The starting design is a nanobody that lies across the strands and adjoining loops of its target, a T9SS type A sorting domain-containing protein from Lentimicrobium sp. Every structure here is a prediction, and every outcome is inferred from those structures, with nothing measured.

Target, possibly one domain of the protein: MDFQTGTDQQYPLFASQLNIFPNPVNASGNFSFNAPGSGTAELSLFDLAGKKVAHNSLPISTPGMRSLALNQVFGNLKAREGLYILEVKSDEFRVSGKAIIE

Starting nanobody: QVQLQESGGGLVQAGGSLRLSCAASGSISSFWAVGWYRQAPGKQRELVAHSSDGGYTNYADSVKGRFTISRDNAKNTVYLQMNSLKPEDTAVYYCNAVRVSSYGPREVYWGQGTQVTVSS

Predicted starting complex, target first:
């Protein structure tokens, strides 16, 4: 079903976006997103000029909501403080979030 | 499609000031972030300043305290006020604007650039 948290698929919250918390975020920060299907997800951090400053691939074996640590996904991220775009992309979906790294 | 056009560049003496403008052909209120970049001859393009729609600003260390980014949504214009200019600030300056949607591609728009030359 579309939603977890005990219910379902029709909620705008679950359909809407990638969430980063806290934001501004540091190496201990997290992000969450809803994966509508299984497959390999490409996770990328872009600066505002469009340059990919970090990247990883992760398998999605179970659809649904998940939360990941930034340092778990990207390791010791050495990005300068500033504005970035975090993207999660697979064959079945793409979601983006606005990251302020401090 | 949004087009960005910089103006206000030129030749200025060290210690002087310039204000760059970046006029957008459409509404800039829909953009999450605006920014200024510069590229000197033989160097890579570097971030100068950027600003979010929520008021966050950030500056390159080399320009902190001297440059100020701002935007005027009513005029669809982004500004860079540059004070205490140094010869090292000589570069072509580009503005950009970034829109992020949850499920669409991210959109990045660039201007054509304006030359700033600071003489010693």
């Amino acid at each position: 079903m579309d939603f977890q948290t005990g219910t379902d698929q029709q909620y705008p919250l679950f359909a809407s976006q990638l969430n980063i918390f806290p934001n501004p975020v540091n190496a201990s920060g997290n992000f969450s997103f809803n994966a509508p299907g299984s497959g390999t997800a490409e996770l990328s951090l872009f600066d505002l000029a469009g340059k990919k400053v970090a990247h990883n691939s992760l398998p999605i074996s179970t659809p649904g909501m998940r939360s990941l640590a930034l340092n778990q996904v990207f390791g010791n991220l050495k990005a300068r403080e500033g504005l970035y775009i975090l993207e999660v992309k697979s064959d079945e979906f793409r979601v983006s979030g606005k990251a302020i790294i401090e | 499609q949004v087009q960005l056009q910089e103006s206000g560049g030129g030749l200025v003496q060290a210690g002087g000031s310039l204000r760059l403008s970046c006029a957008a052909s459409g509404s800039i209120s829909s953009f999450w972030a605006v920014g200024w970049y510069r590229q000197a001859p033989g160097k890579q393009r570097e971030l100068v300043a950027h600003s979010s729609d929520g008021g966050y600003t950030n500056y390159a260390d080399s320009v902190k305290g001297r440059f100020t980014i701002s935007r005027d949504n009513a005029k669809n214009t982004v500004y860079l006020q540059m004070n205490s200019l140094k010869p090292e600030d000589t570069a072509v300056y580009y503005c950009n604007a970034v829109r992020v949607s949850s499920y669409g591609p991210r959109e990045v728009y660039w201007g054509q650039g304006t030359q700033v030359t600071v003489s010693s």

Numbering is sequential along each chain and follows no antibody scheme. The binder's A33, Y37, N96, V98 and W110 gather around the target loop at L48 and A49. CDR2 lies along target E81 to L83, hydrogen bonding to the backbone, while W32 of CDR1 rests on target L83, Y84, K98 and A99. CDR3 crosses target I85 and S96 to reach A15 through Q17.

The first mutant, S102->I in CDR3, scores far below the starting design, our parent sequence. The serine hydrogen bonds to the backbone of target S16 and lies against Q17. With isoleucine the complex cannot be modelled reliably, so a poor fit of the branched, nonpolar side chain against this polar loop is only an inference.

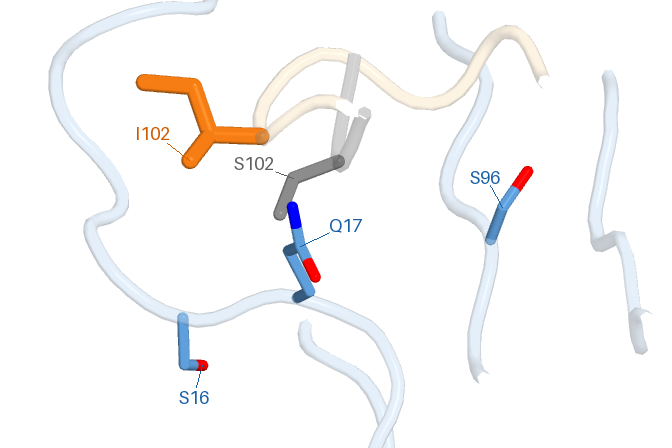
S102->I is shown with the old side chain in gray, the new one in orange, and target S16, Q17 and S96 in blue. Dashes in these pictures mark polar contacts in a single prediction; some don't hold up in repeat predictions, and the text doesn't count them.

S102->K, at the same position, is computed to be unfavorable. Lysine still meets target Q17 but gives up the hydrogen bond, and the binder's Y103 trades contact with target S16 for L13. Both replacements suggest that a small polar residue suits this spot.

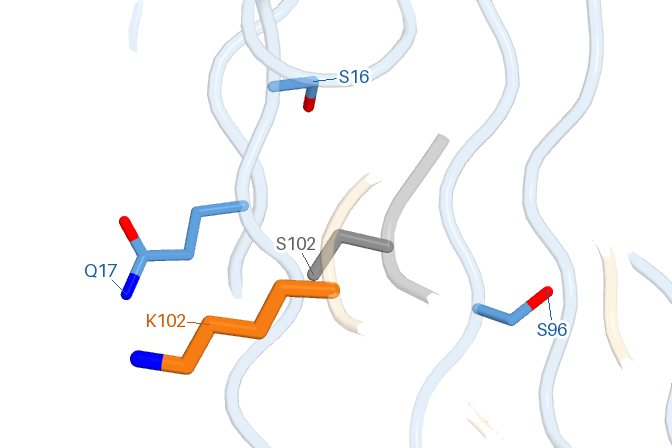
S102->K is shown beside target S16, Q17 and S96.

N96->L + V98->I, at the base of CDR3, scores far below the parent sequence. Both original residues engage target L48, the asparagine through a hydrogen bond to its backbone and the valine through packing. The mutant has no dependable placement, and the two effects cannot be separated.

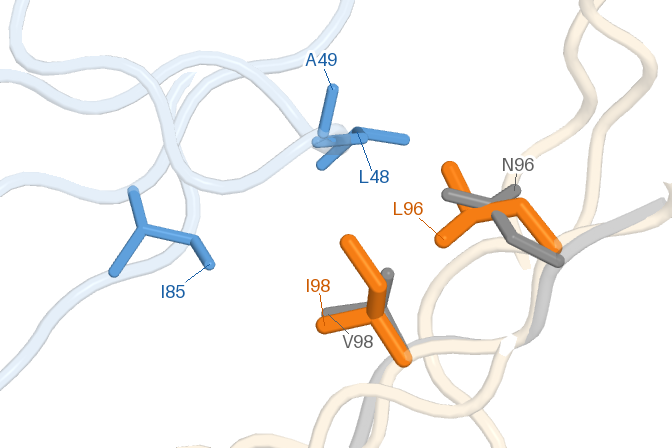
N96->L + V98->I is laid onto the earlier pose, with target L48, A49 and I85.

In CDR1, W32->F is computed to be unfavorable. The smaller ring keeps target L83 and K98 but exchanges Y84 and A99 for L48 and I85. Binder H50 and Y56 lose their hydrogen bonds to the target backbone, which a new salt bridge from binder D53 to target K98 apparently does not repay.

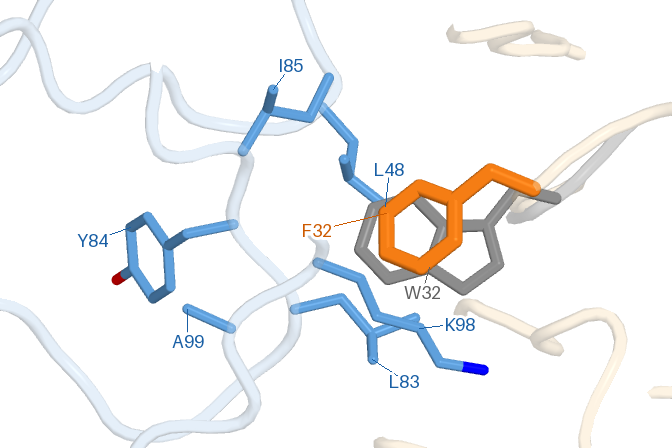
W32->F is shown among target L48, L83, Y84, I85, K98 and A99.

N96->M scores level with the parent sequence and is not kept. Methionine packs against target L48 where asparagine bonded to its backbone, and binder Y37 and H50 also lose hydrogen bonds. The added nonpolar contact may offset those losses.

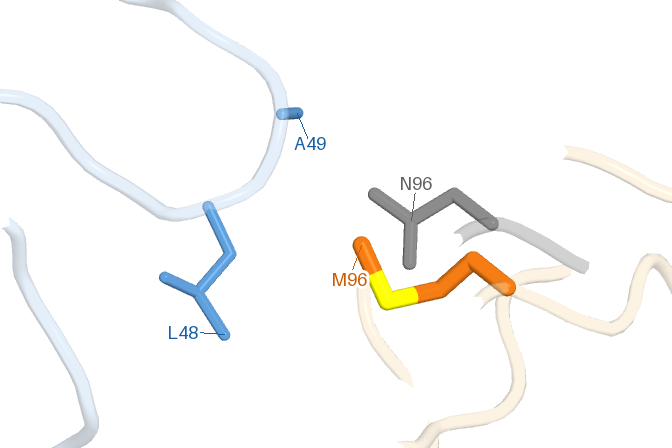
N96->M is shown next to target L48 and A49.

V98->Y is computed to be strongly unfavorable. Valine sits against target L48, and with tyrosine no trustworthy complex emerges. A large ring with a polar tip may be hard to accommodate here.

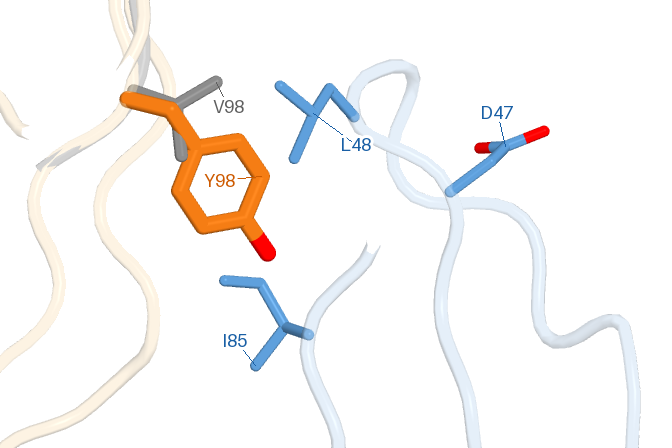
V98->Y is shown with target D47, L48 and I85.

Near the end of CDR3, V108->I scores above the parent sequence and is carried forward. Valine only grazes target L48, whereas isoleucine also brushes A49 and G50. The extra carbon may fill out the edge of the interface, though such light contacts explain little.

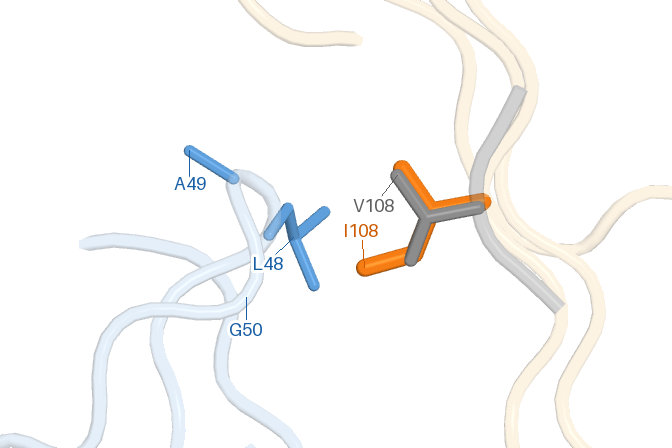
V108->I is shown beside target L48, A49 and G50.

S52->E in CDR2 makes essentially no computed difference, so serine stays. Glutamate keeps the contact with target L83 and extends to I100, while binder Y56 loses its hydrogen bond to target G82. Gain and loss plausibly cancel.

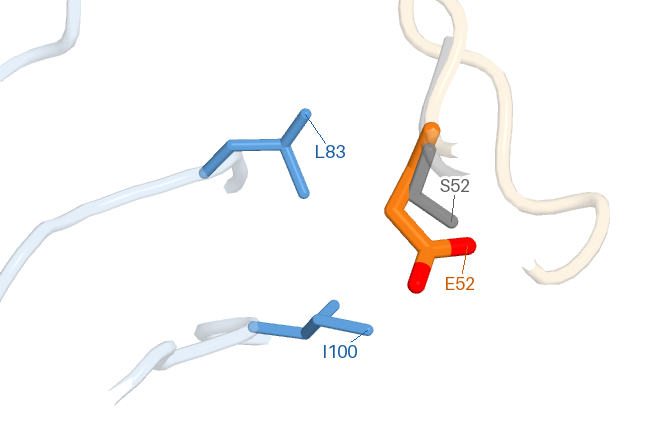
S52->E is shown with target L83 and I100.

W32->V + V98->F scores far below the parent sequence. Phenylalanine adds target I85 to the L48 contact, but valine only skims a surface that tryptophan covered broadly. Despite some new contacts elsewhere, the hydrogen bonds from binder Y56 to target G82 and from binder S102 to target S96 disappear. Losing the indole is a likely cost, given W32->F, but a ring at position 98 may hurt too.

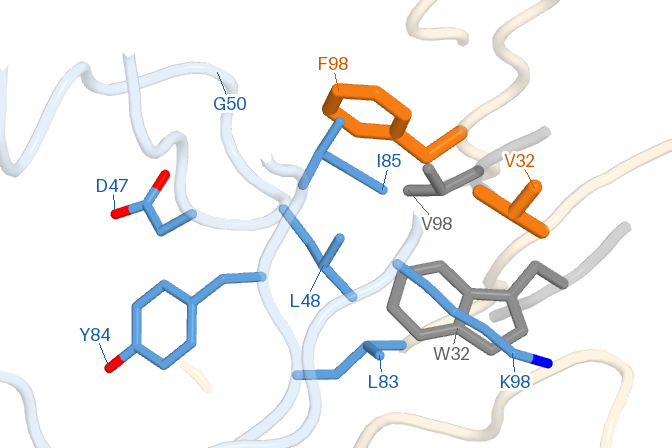
W32->V + V98->F is shown among target residues including L48, L83, Y84, I85 and K98.

S52->V is computed to be unfavorable. Valine touches target L83 as serine did, yet binder Y56 comes away from target G82 and binder N58 loses its bond to the backbone of target E81. Since the longer glutamate is tolerated, the trouble may be branching close to the CDR2 backbone.

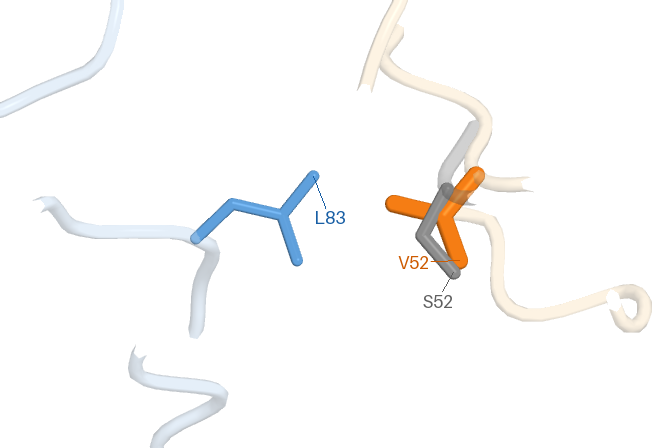
S52->V is shown against target L83.

N58->Y + R106->L, spanning CDR2 and CDR3, scores below the parent sequence. Tyrosine lies on target E81 and G82 without asparagine's hydrogen bond, and binder Y56 loses its bond as well. Leucine keeps target I85 but lacks arginine's contact with F46 and salt bridge to E87. Trading polar interactions for packing seems costly, though either mutation could be responsible.

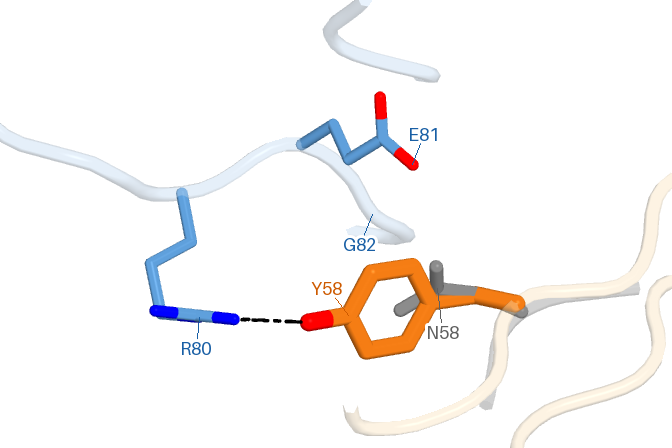
N58->Y is shown beside target R80, E81 and G82.

With Y103->H in CDR3, the design scores about the same, and tyrosine is retained. Tyrosine rests on target A15 and S16, while histidine settles on S16 and hydrogen bonds to its backbone. Binder V100 slips off target S96, and the exchange looks even overall.

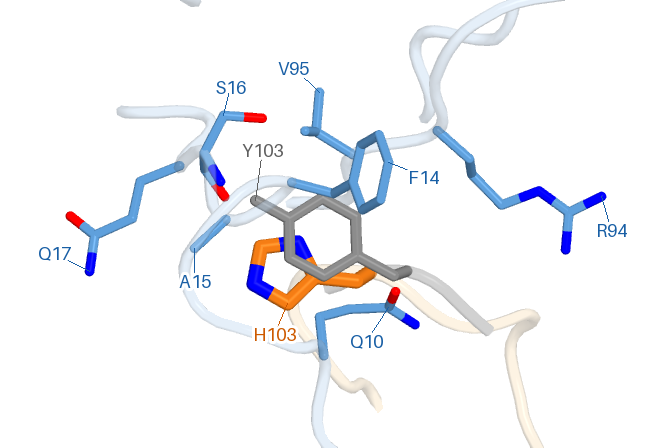
Y103->H is shown with nearby target residues including A15, S16 and Q17.

In CDR2, Y56->N is computed to be strongly unfavorable. The tyrosine covers target G82, L83 and I100 and bonds to the G82 backbone. The mutant cannot be placed with confidence, which suggests that this parent sequence relies on something at position 56 that asparagine does not supply.

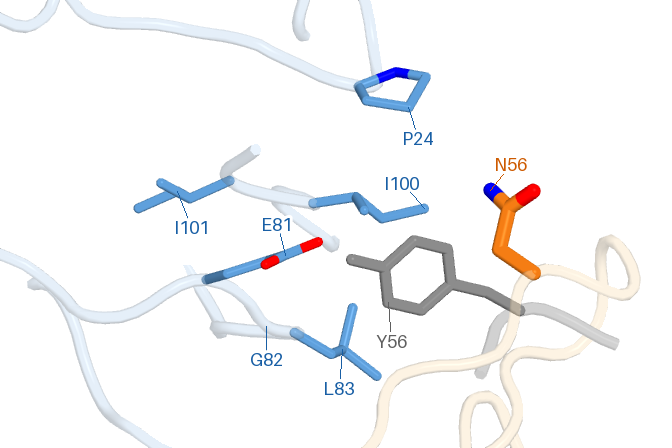
Y56->N is shown among target residues including G82, L83 and I100.

H50->E, also in CDR2, is computed to be favorable and joins I108 in the parent sequence. Histidine packs against target L48 and L83. Glutamate lies on G82 and L83, hydrogen bonds to the L83 backbone and forms a salt bridge with target R80, while binder A33 picks up target L48. The carboxylate probably suits a site that offers both a positive charge and a backbone partner.

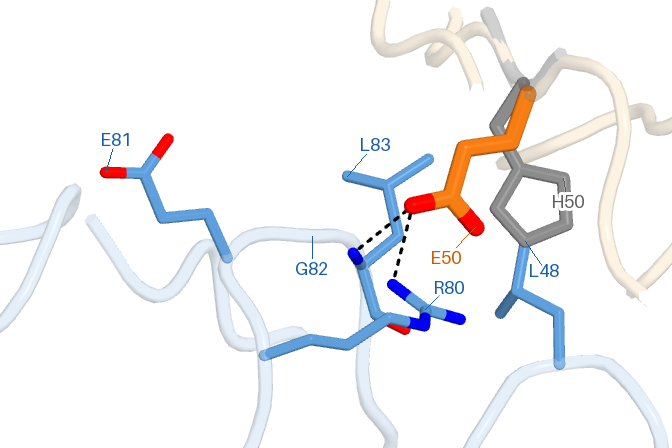
H50->E is shown with target L48, R80, E81, G82 and L83.

F31->E + G104->S, in CDR1 and CDR3, scores below this new parent sequence. Phenylalanine has no steady partner, whereas glutamate gains a backbone hydrogen bond with target K98. Glycine's faint contact with target R94 and S96 vanishes with serine. The binder also shifts, pulling W32 off target L48, L83 and Y84, a plausible cost that cannot be assigned to either mutation alone.

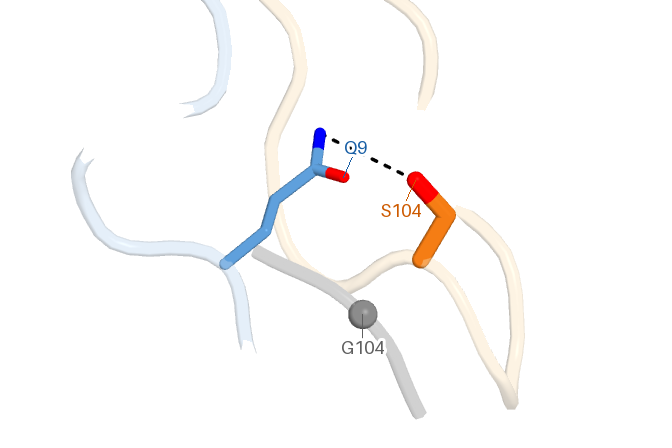
G104->S is shown near target Q9, with the old binder laid onto the new pose.

Y103->K is computed to be neutral and is not adopted. Lysine leans on target S16 just as tyrosine does. Together with the histidine result, this suggests a permissive position.

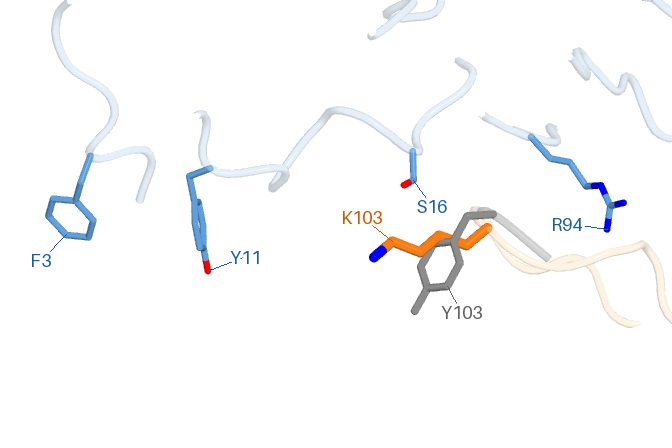
Y103->K is shown with target F3, Y11, S16 and R94.

Y56->D scores on a par with the parent sequence, which keeps its tyrosine. Aspartate holds target I100 but lets go of G82 and L83. Binder N58 loses its hydrogen bond, while binder Y103 gains target Q17 and V95. The ring is therefore dispensable here, unlike in Y56->N. The charge or the E50 background could account for the difference, but the contacts do not settle it.

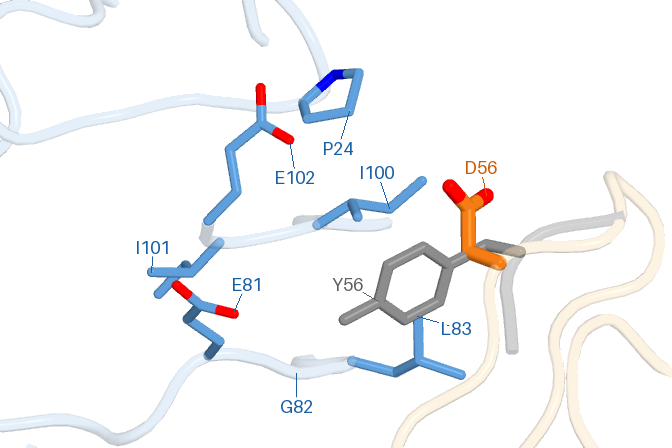
Y56->D is shown among target residues including G82, L83, I100 and E102.

G104->S + R106->A, both in CDR3, scores above the parent sequence, and the pair is kept. Where glycine scarcely met the target, serine now pairs backbone to backbone with target S96. Alanine gives up target F46 and the E87 salt bridge, but keeps I85 and makes its own backbone hydrogen bond with S96. Among other adjustments, binder W32 trades target L48 for P24, and binder V100 trades target I85 for G97. Removing the long arginine may let the loop settle along the strand, though neither mutation is tested alone and G104->S also appears in an unfavorable pair.

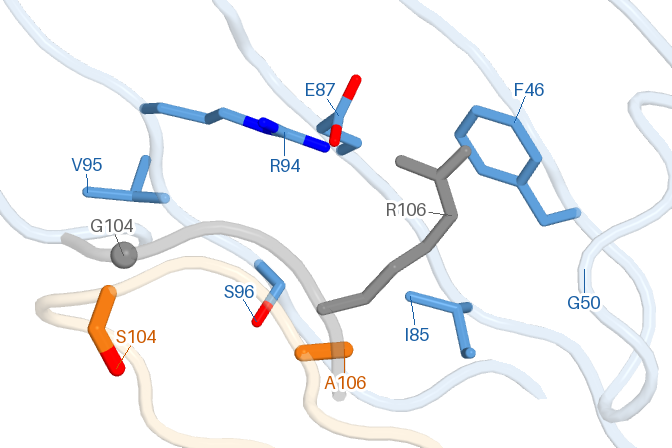
G104->S + R106->A is shown with target residues including F46, I85, E87, R94 and S96.

The best design is H50->E + G104->S + R106->A + V108->I, which scores far above the start and has a confidently predicted interface.

Final nanobody: QVQLQESGGGLVQAGGSLRLSCAASGSISSFWAVGWYRQAPGKQRELVAESSDGGYTNYADSVKGRFTISRDNAKNTVYLQMNSLKPEDTAVYYCNAVRVSSYSPAEIYWGQGTQVTVSS

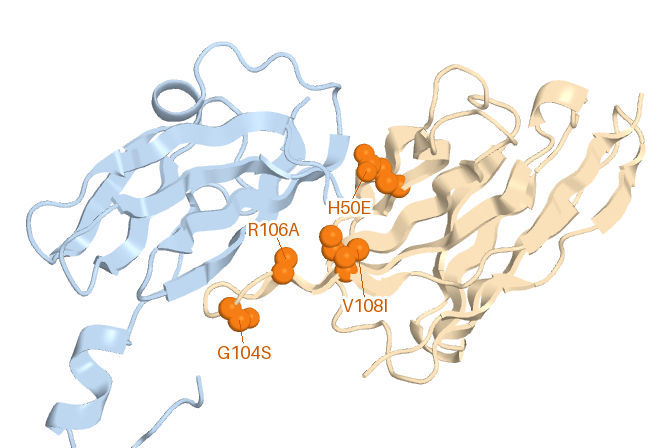
The whole final complex is shown with the target in pale blue, the binder in pale orange and the side chains that differ from the start as orange spheres.

For this target, the predictions favor a binder that covers the nonpolar surface of L48, L83 and I85 and hydrogen bonds to the backbone around it. On the binder, that means tryptophan at 32 and a compact valine at 98, with Y37 and W110 against target A49 and isoleucine at 108 on the rim. They favor glutamate at binder position 50, facing target R80, and serine at 102 beside the target's S16 to L18 loop. Binder S104 and A106 are favored as a pair along target S96, even at the price of a salt bridge.

Binder position 103 accepts histidine or lysine, 96 accepts methionine and 52 accepts glutamate, all without predicted gain. Tyrosine is the safe choice at 56, although aspartate is tolerated alongside E50. The predictions argue against shrinking the binder's W32, enlarging S102, putting a ring at 98, valine at 52 or asparagine at 56, and against changes that draw W32 away from target L83 and Y84.